Mutating a helical minibinder against a Hyphomicrobiales secreted protein

The binder covers a surface built mostly from loops on a secreted protein from Hyphomicrobiales. Aromatic and aliphatic side chains form a hydrophobic patch there, accompanied by polar loop residues and a lysine-bearing stretch of helix.

Target sequence: MKRSAPLLSAAAALLVLGAATARAQAPDLQPRAVVELFTSQGCSSCPPADALFVDLAKQPDIITLTLPVTYWDYLGWKDTLGKDSFAKRQKYYAKARGDGQVYTPQAVINGAAHVVGSDRGEIERASKQPPGGGFVAKLGVKEDSGQLVVTLAPIGDAQERTAGVWVATTTKMVTVPIGRGENQGKTVAYANVVRGMTRIGDWDGRQATLTAPIAVTQGAEVDSYVVLVQAERQGKSGVMPSAVLAAARSPR

Starting binder, 65 residues: MSIELDEEEVKIIKDMIKIIKRMKERVKEELRKNADKGNGGFLRKMIQILLALESMEEELEEMLE

This is the structural model for those sequences.
């Protein structure tokens, strides 16, 4: 006598398939460096670096960010993506290095090394051998029930740190027709344009979990974000950022 | 570690800051005037001068605090 298969087997198969659709990133796709491009629409040497970063943004092993500066705006074209805070960030990096080197196009690797932003070879070398030996923590980034959840796991022996945890909101691609100045008549594409940076907590170098409202990852024209863990130095005028200690892309 | 400044030294530093602010405004004017002349080398130099003046202003301001 043949009896039909129990409905429980079909339901169990559906639950397994539903769980199997969850996507997890492989560990060897984790970025090993963050490269910040300080650029300007008013800077005649910047378009080659801007184009290079459109290409570099495709590489899974580095996180690229574009931070347009405002100190070229006096040429009669206000950078449509520029923020005074990005020029200030670039200046803080130069002060933390002690070298006073502020220029465009400038690539800053892990908040420390700097190279000409159009020099692919130097960017690639510095990204493979970043200052301080690379990231010191693994970041887990999840979005759960209206919260951003960030887990920080030190790599090797934990060291005491004074660091901030930041969310950099981005637009993955922005195309700008430049109307005046040295780049007049060019249309330039920008990859991973930073829209804002929000500090969501502290990190002291130990295993930790931080939460923040998901709204810190959102904003006008924002379609992605990056989580940064950044060393902080006390200066006379306040806290200065320095080395990037860890970073992760958004899970989406 | 603070630096003790007398009233005359404070006045000197404030006067230097005022001069630097005027120099910054003159550099900005030259950038605006020369923006369309296609001399990228000159414009880049003037940007570097502006950034140097900002750095000097900040050093002097820190001495007052």
């Amino acid at each position: 006598m043949k009896r039909s298969a129990p409905l429980l087997s079909a339901a169990a198969a559906l639950l397994v398939l539903g769980a199997a659709t969850a996507r997890a990133q492989a560990p060897d796709l984790q970025p090993r460096a963050v490269v910040e491009l300080f650029t300007s629409q008013g800077c005649s040497s910047c378009p080659p670096a801007d184009a290079l970063f459109v290409d570099l943004a495709k590489q899974p092993d580095i996180i690229t960010l574009t931070l347009p500066v405002t100190y070229w705006d006096y040429l009669g074209w206000k950078d449509t993506l520029g923020k005074d805070s990005f020029a200030k960030r670039q200046k803080y990096y130069a002060k933390a290095r002690g070298d006073g080197q502020v220029y465009t196009p400038q690539a800053v690797i892990n908040g420390a090394a700097h190279v000409v932003g159009s020099d692919r070879g130097e960017i690639e070398r510095a990204s493979k051998q970043p200052p301080g030996g690379g990231f010191v923590a693994k970041l887990g980034v999840k979005e759960d029930s209206g919260q951003l959840v960030v887990t920080l796991a030190p790599i090797g022996d934990a060291q005491e740190r004074t660091a901030g945890v930041w969310v950099a909101t981005t637009t993955k691609m922005v195309t700008v027709p430049i109307g005046r100045g040295e780049n007049q008549g060019k249309t330039v594409a920008y990859a991973n344009v930073v829209r804002g940076m929000t500090r969501i907590g502290d990190w002291d170098g130990r295993q930790a979990t931080l939460t923040a409202p998901i709204a810190v990852t959102q904003g006008a024209e924002v379609d992605s974000y990056v989580v940064l863990v950044q060393a902080e130095r006390q200066g006379k005028s306040g806290v200065m950022p320095s080395a990037v200690l860890a970073a992760a892309r958004s899970p989406r | 570690m603070s630096i003790e400044l007398d009233e005359e030294e404070v006045k000197i530093i404030k006067d230097m800051i005022k001069i630097i602010k005027r120099m910054k405004e003159r550099v900005k004017e030259e950038l605006r005037k020369n923006a369309d002349k296609g001399n990228g080398g000159f414009l880049r130099k003037m940007i570097q001068i502006l950034l140097a003046l900002e750095s000097m202003e900040e050093e002097l301001e820190e001495m007052l605090e």

All structures and binding effects described here are computed, and none is an experimental measurement.

At the start, Lys28 and Leu31 in the binder's first helix and Leu43, Ile47, Leu50 and Leu51 in its second cover the target's Tyr71, Trp72, Tyr74, Leu75 and Val102. Further along the second helix, glutamates pair with the target's Lys91 and Lys95. Each variant mutates the running best, initially this design, and is compared with it.

Leu31Phe/Leu43Gly/Glu62Ser is predicted to impair binding severely, leaving no reliable placement for the binder. Both leucines normally rest on the target's Leu75, and Glu62 pairs with its Lys95. Glycine could remove packing and loosen the helix, but the three effects cannot be separated.

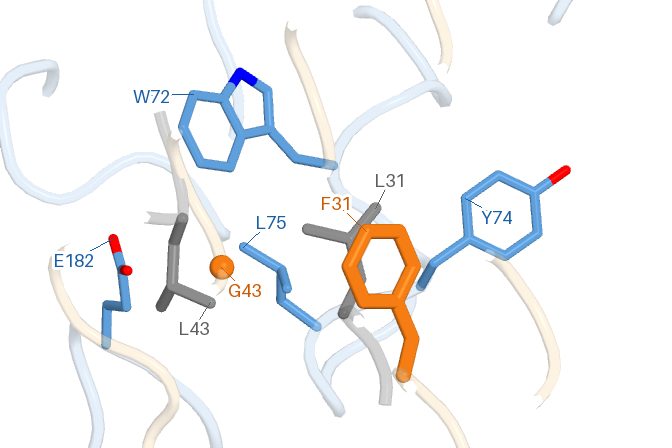
Leu31Phe and Leu43Gly, with old side chains gray, new ones orange, and the target's Trp72, Tyr74, Leu75 and Glu182 blue. In every panel, a dashed line is a polar contact in that particular model; the description keeps to bonds found in a majority of the models.

Glu54Tyr, in the second helix, comes out far behind in the prediction. The glutamate forms a salt bridge with the target's Lys91, and with tyrosine no convincing complex forms. Lost charge, added bulk or both may be responsible.

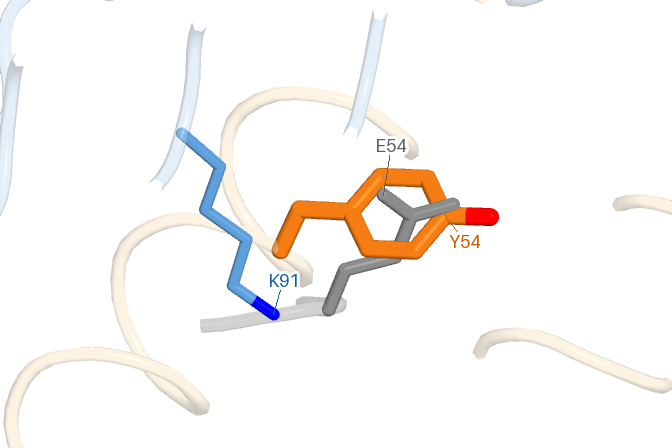
Glu54Tyr beside the target's Lys91.

Lys28Ile is predicted to improve binding and becomes the running best. Both residues lie against the target's Tyr74, so the partner is unchanged. Isoleucine probably offers the ring a firmer nonpolar surface than a flexible, charged lysine does.

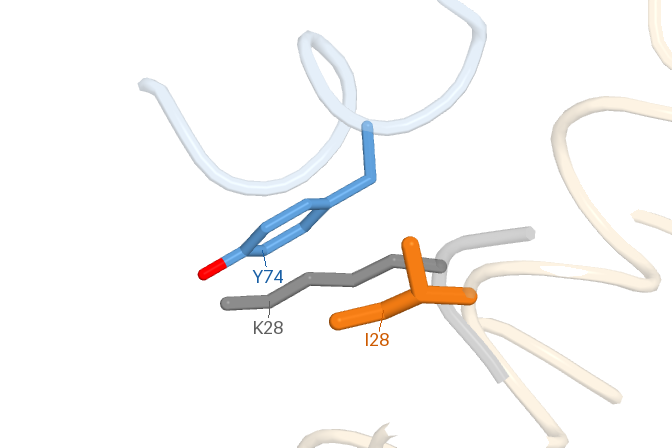
Lys28Ile beside the target's Tyr74.

Glu58Tyr is computed to be unfavorable. This second-helix position trades salt bridges with the target's Lys91 and Lys95 for packing against its Tyr92 and Lys95. The binder's Glu59 picks up Lys95, while its Leu43 loses the target's Glu182. The ring apparently cannot repay the lost charge pairing.

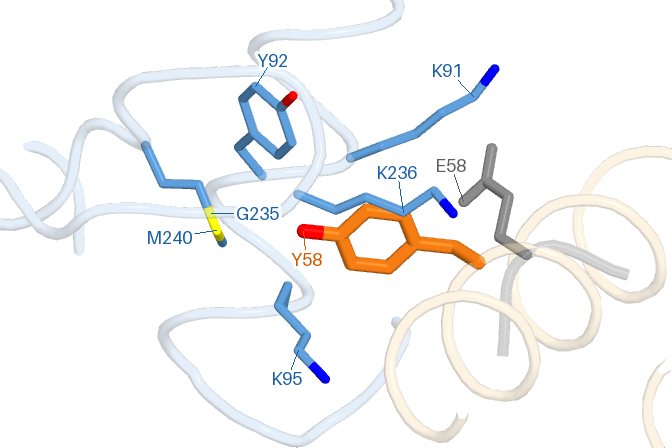
Glu58Tyr with the target's Lys91, Tyr92 and Lys95.

Gln48Phe falls far behind in the prediction. From the second helix, glutamine hydrogen-bonds to the backbone of the target's Val102. Phenylalanine cannot make that bond and finds no lasting contact in its place.

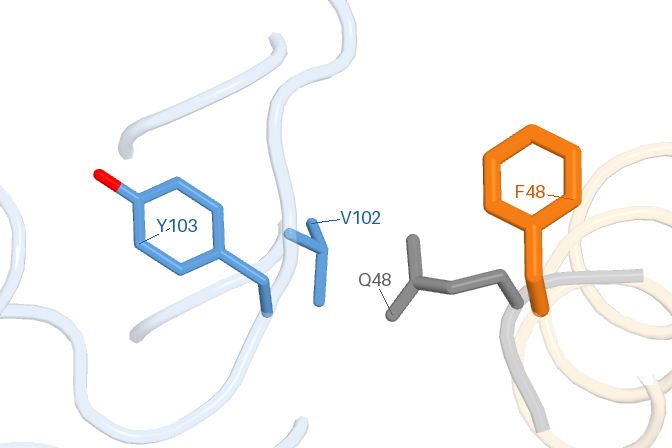
Gln48Phe near the target's Val102 and Tyr103.

Gly40Pro/Leu43His/Glu65Leu comes out ahead in the prediction, and all three mutations are carried forward. Early in the second helix, Pro40 replaces a backbone hydrogen bond to the target's Glu182 with packing. His43 keeps leucine's contacts with the target's Leu75 and Glu182 and adds a hydrogen bond to the latter. At the C-terminus, Leu65 settles against the target's Lys236, which glutamate only grazed, and the binder's Glu59 gains a salt bridge to the target's Lys95. Any of these could contribute.

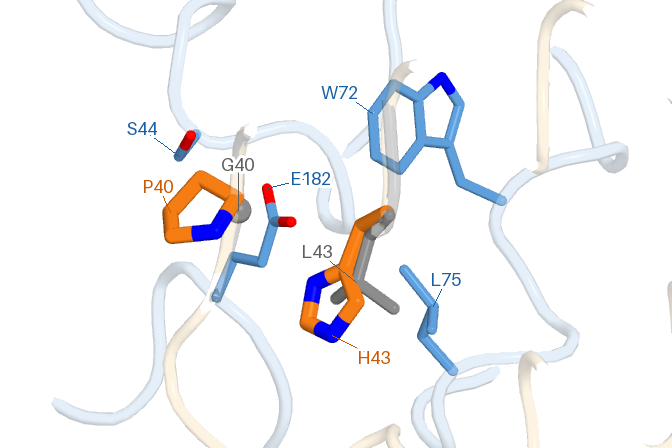
Leu43His and Gly40Pro with the target's Trp72, Leu75 and Glu182.

His43Tyr/Arg44Tyr/Leu65Ser is computed to be strongly unfavorable. Tyr43 loses the target's Glu182, Tyr44 keeps its Trp72 and Thr104 but loses the hydrogen bond to its Ser45, and Ser65 hardly reaches its Lys236. The binder's Glu59 salt bridge also goes, so the cost may be cumulative.

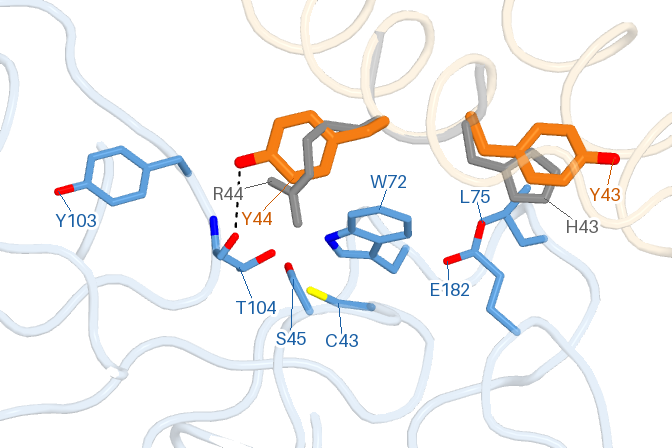
Arg44Tyr and His43Tyr among the target's Ser45, Trp72, Thr104 and Glu182.

For Asp36His/Leu51Phe/Glu54Asp, binding is predicted to be badly impaired, and no dependable pose emerges. In the running best, the loop residue Asp36 pairs with the target's Arg180, Leu51 fits against its Tyr71 and Val102, and Glu54 reaches its Lys91. A lost charge, a bulkier side chain and a shorter acid are all plausible causes.

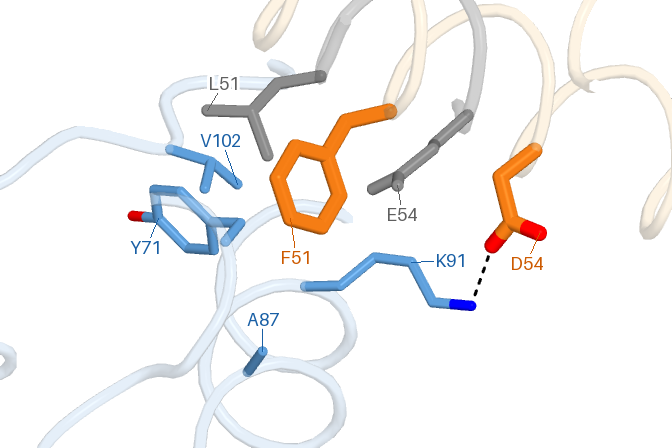
Leu51Phe and Glu54Asp with the target's Tyr71, Lys91 and Val102.

Leu31Ile leaves predicted binding about the same and is not kept. Either isomer covers the target's Tyr74 and Leu75, suggesting some latitude in aliphatic shape here.

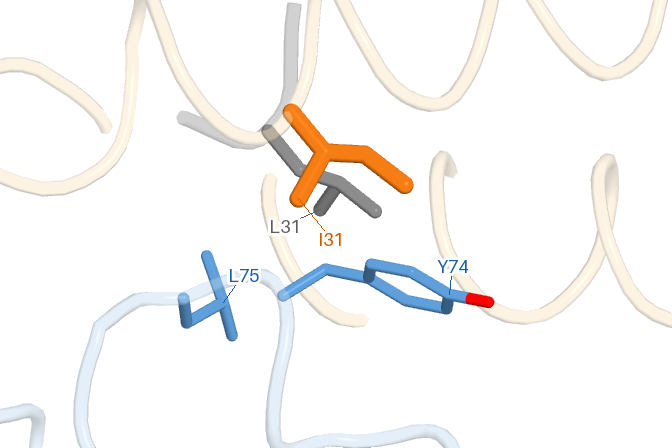
Leu31Ile beside the target's Tyr74 and Leu75.

Gln48Tyr is predicted to impair binding. The new ring leans on the target's Tyr103 but gives up the bond to its Val102 backbone. With phenylalanine also unfavorable, glutamine's hydrogen bond seems worth more than aromatic surface.

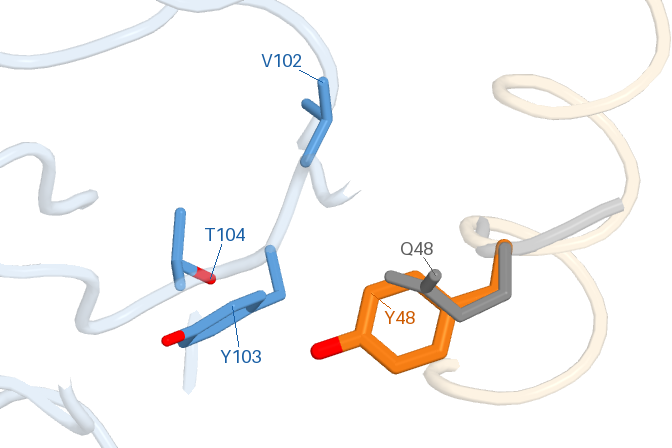
Gln48Tyr with the target's Val102, Tyr103 and Thr104.

Arg44His, in the second helix, comes out behind in the prediction. Histidine still meets the target's Trp72 but loses the hydrogen bonds to its Ser45 and Thr104 backbone, probably for lack of reach. The binder's Gln48 and Glu59 also lose their polar contacts.

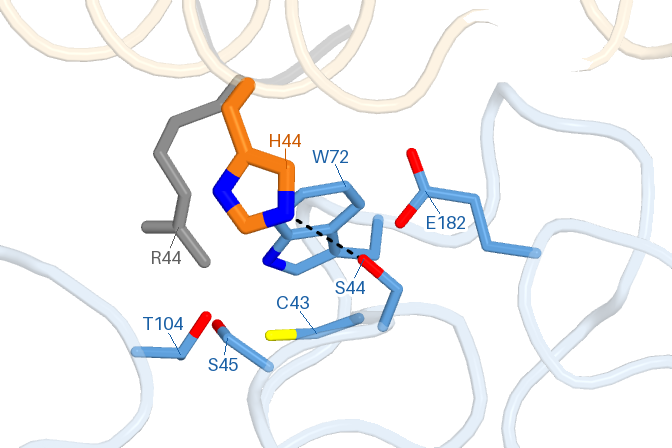
Arg44His among the target's Ser45, Trp72 and Thr104.

Ile28Leu/Arg44Met/Leu50Tyr is computed to be highly unfavorable. Leu28 stays on the target's Tyr74, but Tyr50 only brushes that ring and the binder's Leu31 leaves it. Met44 touches the target's Trp72 without arginine's hydrogen bonds. The binder's Asp36 and Gln48 lose their partners too, suggesting a wider disturbance.

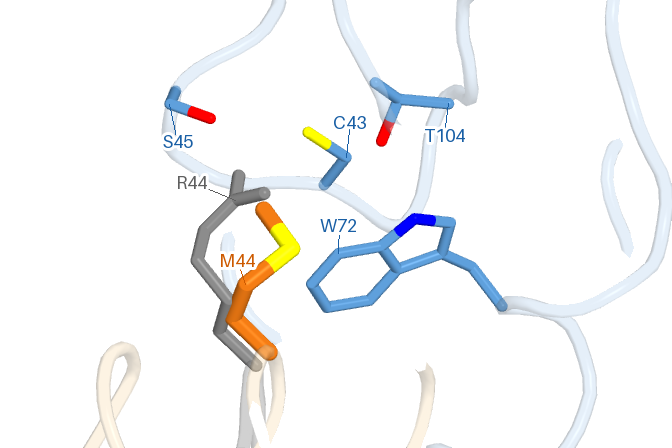
Arg44Met with the target's Ser45, Trp72 and Thr104.

The prediction puts Met1Phe/Leu31Tyr/Ile47Gln far behind, without a well-defined complex. Met1 has no persistent contact to lose, so suspicion falls on the larger ring at position 31 and on the polar amide replacing Ile47, which normally sits against the target's Tyr71 and Trp72.

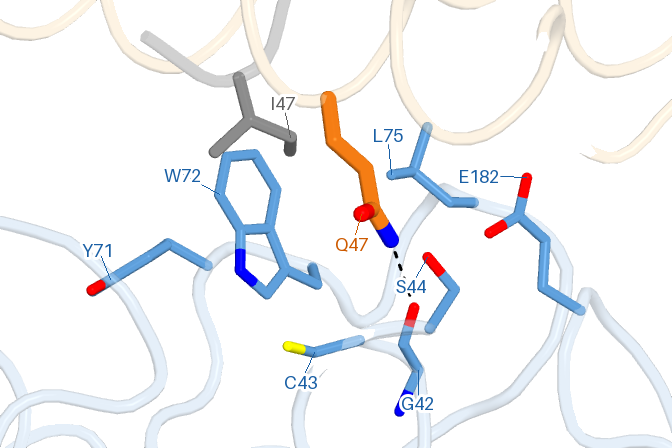
Ile47Gln near the target's Tyr71, Trp72 and Leu75.

Leu65Asn is computed to be roughly neutral, and leucine stays. Contact with the target's Lys236 disappears along with the binder's Glu59 salt bridge, so neither appears essential.

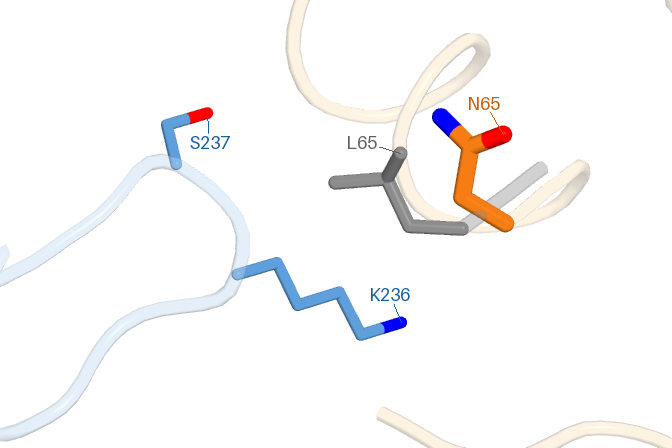
Leu65Asn near the target's Lys236 and Ser237.

Met56Ile comes out about level in the prediction and is not adopted. Neither side chain engages the target from this second-helix position. The binder's Glu58 loses its bridge to the target's Lys91 at no evident cost.

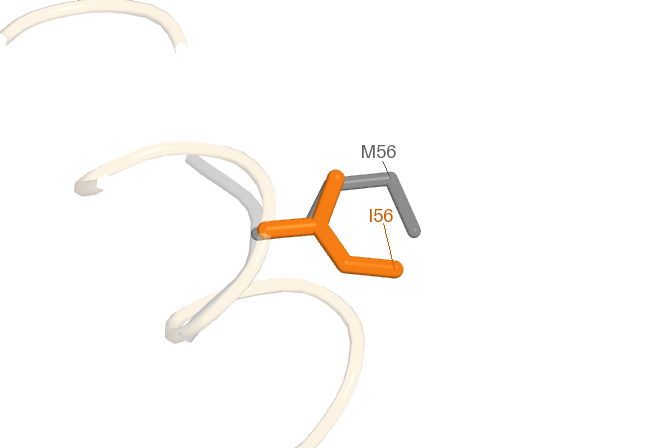
Met56Ile, with no target residue close enough to draw.

Ile47Trp is predicted to impair binding greatly, and the binder no longer docks convincingly. Isoleucine fits against the target's Tyr71 and Trp72, where an indole probably lacks room. Hydrophobicity alone does not seem to be enough.

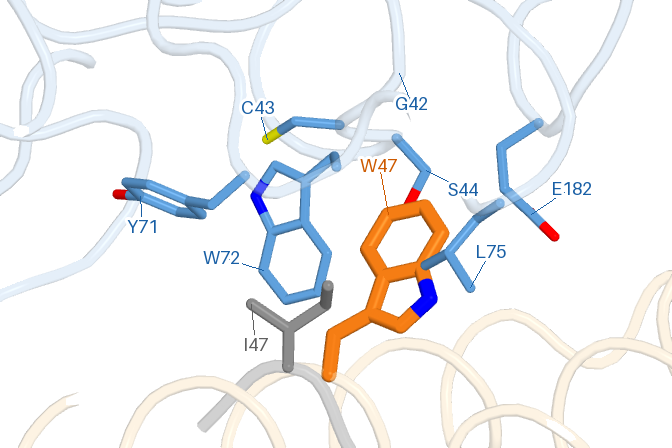
Ile47Trp among the target's Tyr71, Trp72 and Leu75.

Ile28Met/Ala35Glu/Glu59Lys is computed to be very unfavorable, with no trustworthy pose. Judging from the running best, it puts an acid beside the target's Leu75, a positive charge near its Lys95 and a more flexible chain on its Tyr74. Their separate costs are unknown.

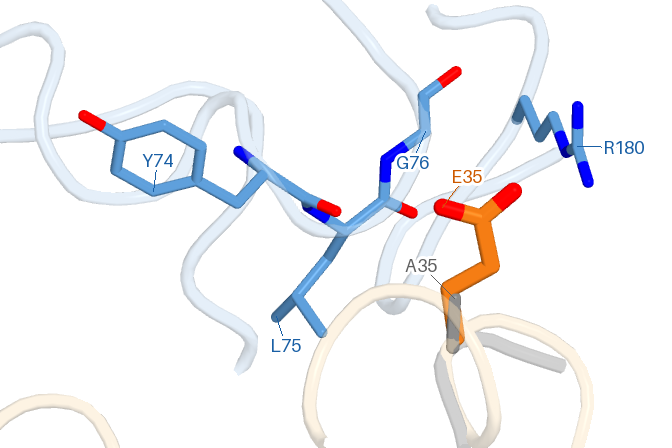
Ala35Glu laid onto the earlier design's pose, with the target's Tyr74, Leu75 and Arg180.

Ala35Gly makes little difference to predicted binding and is not retained. This loop position now only skims the target's Leu75, while the binder's Glu58 and Leu65 let go of the target's Lys91 and Lys236, respectively. The alanine methyl appears dispensable.

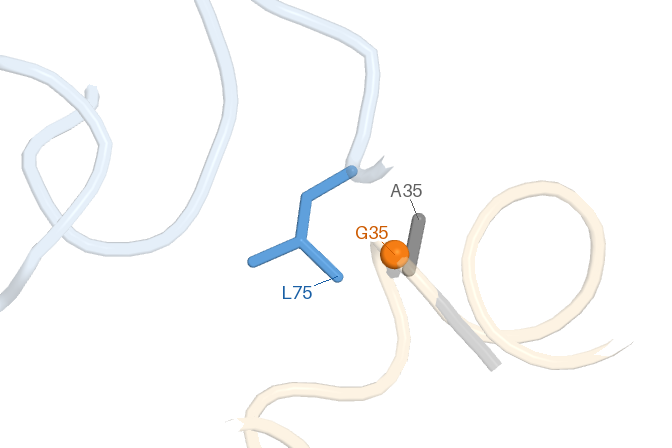
Ala35Gly beside the target's Leu75.

The best design overall carries Lys28Ile/Gly40Pro/Leu43His/Glu65Leu. It comes out far ahead of the start in the prediction, with a confidently modelled interface.

Final sequence: MSIELDEEEVKIIKDMIKIIKRMKERVIEELRKNADKGNPGFHRKMIQILLALESMEEELEEMLL

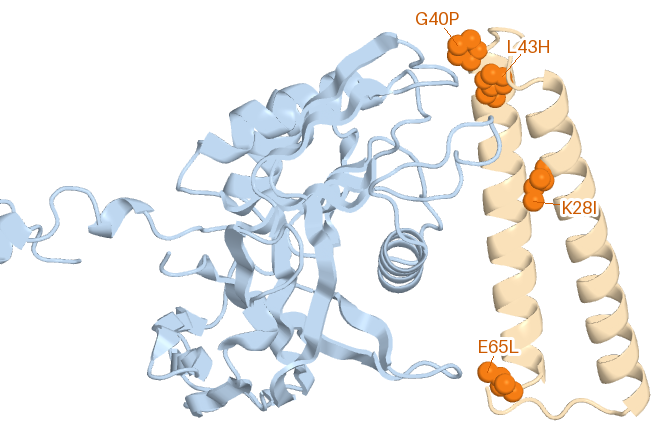
The final complex, with the target pale blue, the binder pale orange and the side chains that differ from the start as orange spheres.

For this target, the predictions favor medium-sized aliphatic side chains over the hydrophobic patch: the binder's Ile28, Leu31 or Ile31, and Leu50 on the target's Tyr74, and the binder's Ile47 and Leu51 around the target's Tyr71. Every variant placing an aromatic ring in this group fares much worse, although only Ile47Trp tests that alone.

Around the patch, they favor specific polar partners. These are Arg44 for the target's Ser45 and Thr104 backbone, Gln48 for its Val102 backbone, and Glu54 and Glu58 facing its helical lysines. Pro40 and His43 beside the target's Glu182 are favored as part of a combination, while the bridges from the binder's Asp36 and Glu62 persist but are never tested singly. Binder positions 35, 56 and 65 tolerate the single mutations tried. The changes to avoid, by these predictions, are added bulk at position 47, a shorter side chain at 44, and aromatic rings in place of the glutamine at 48 or the acids at 54 and 58.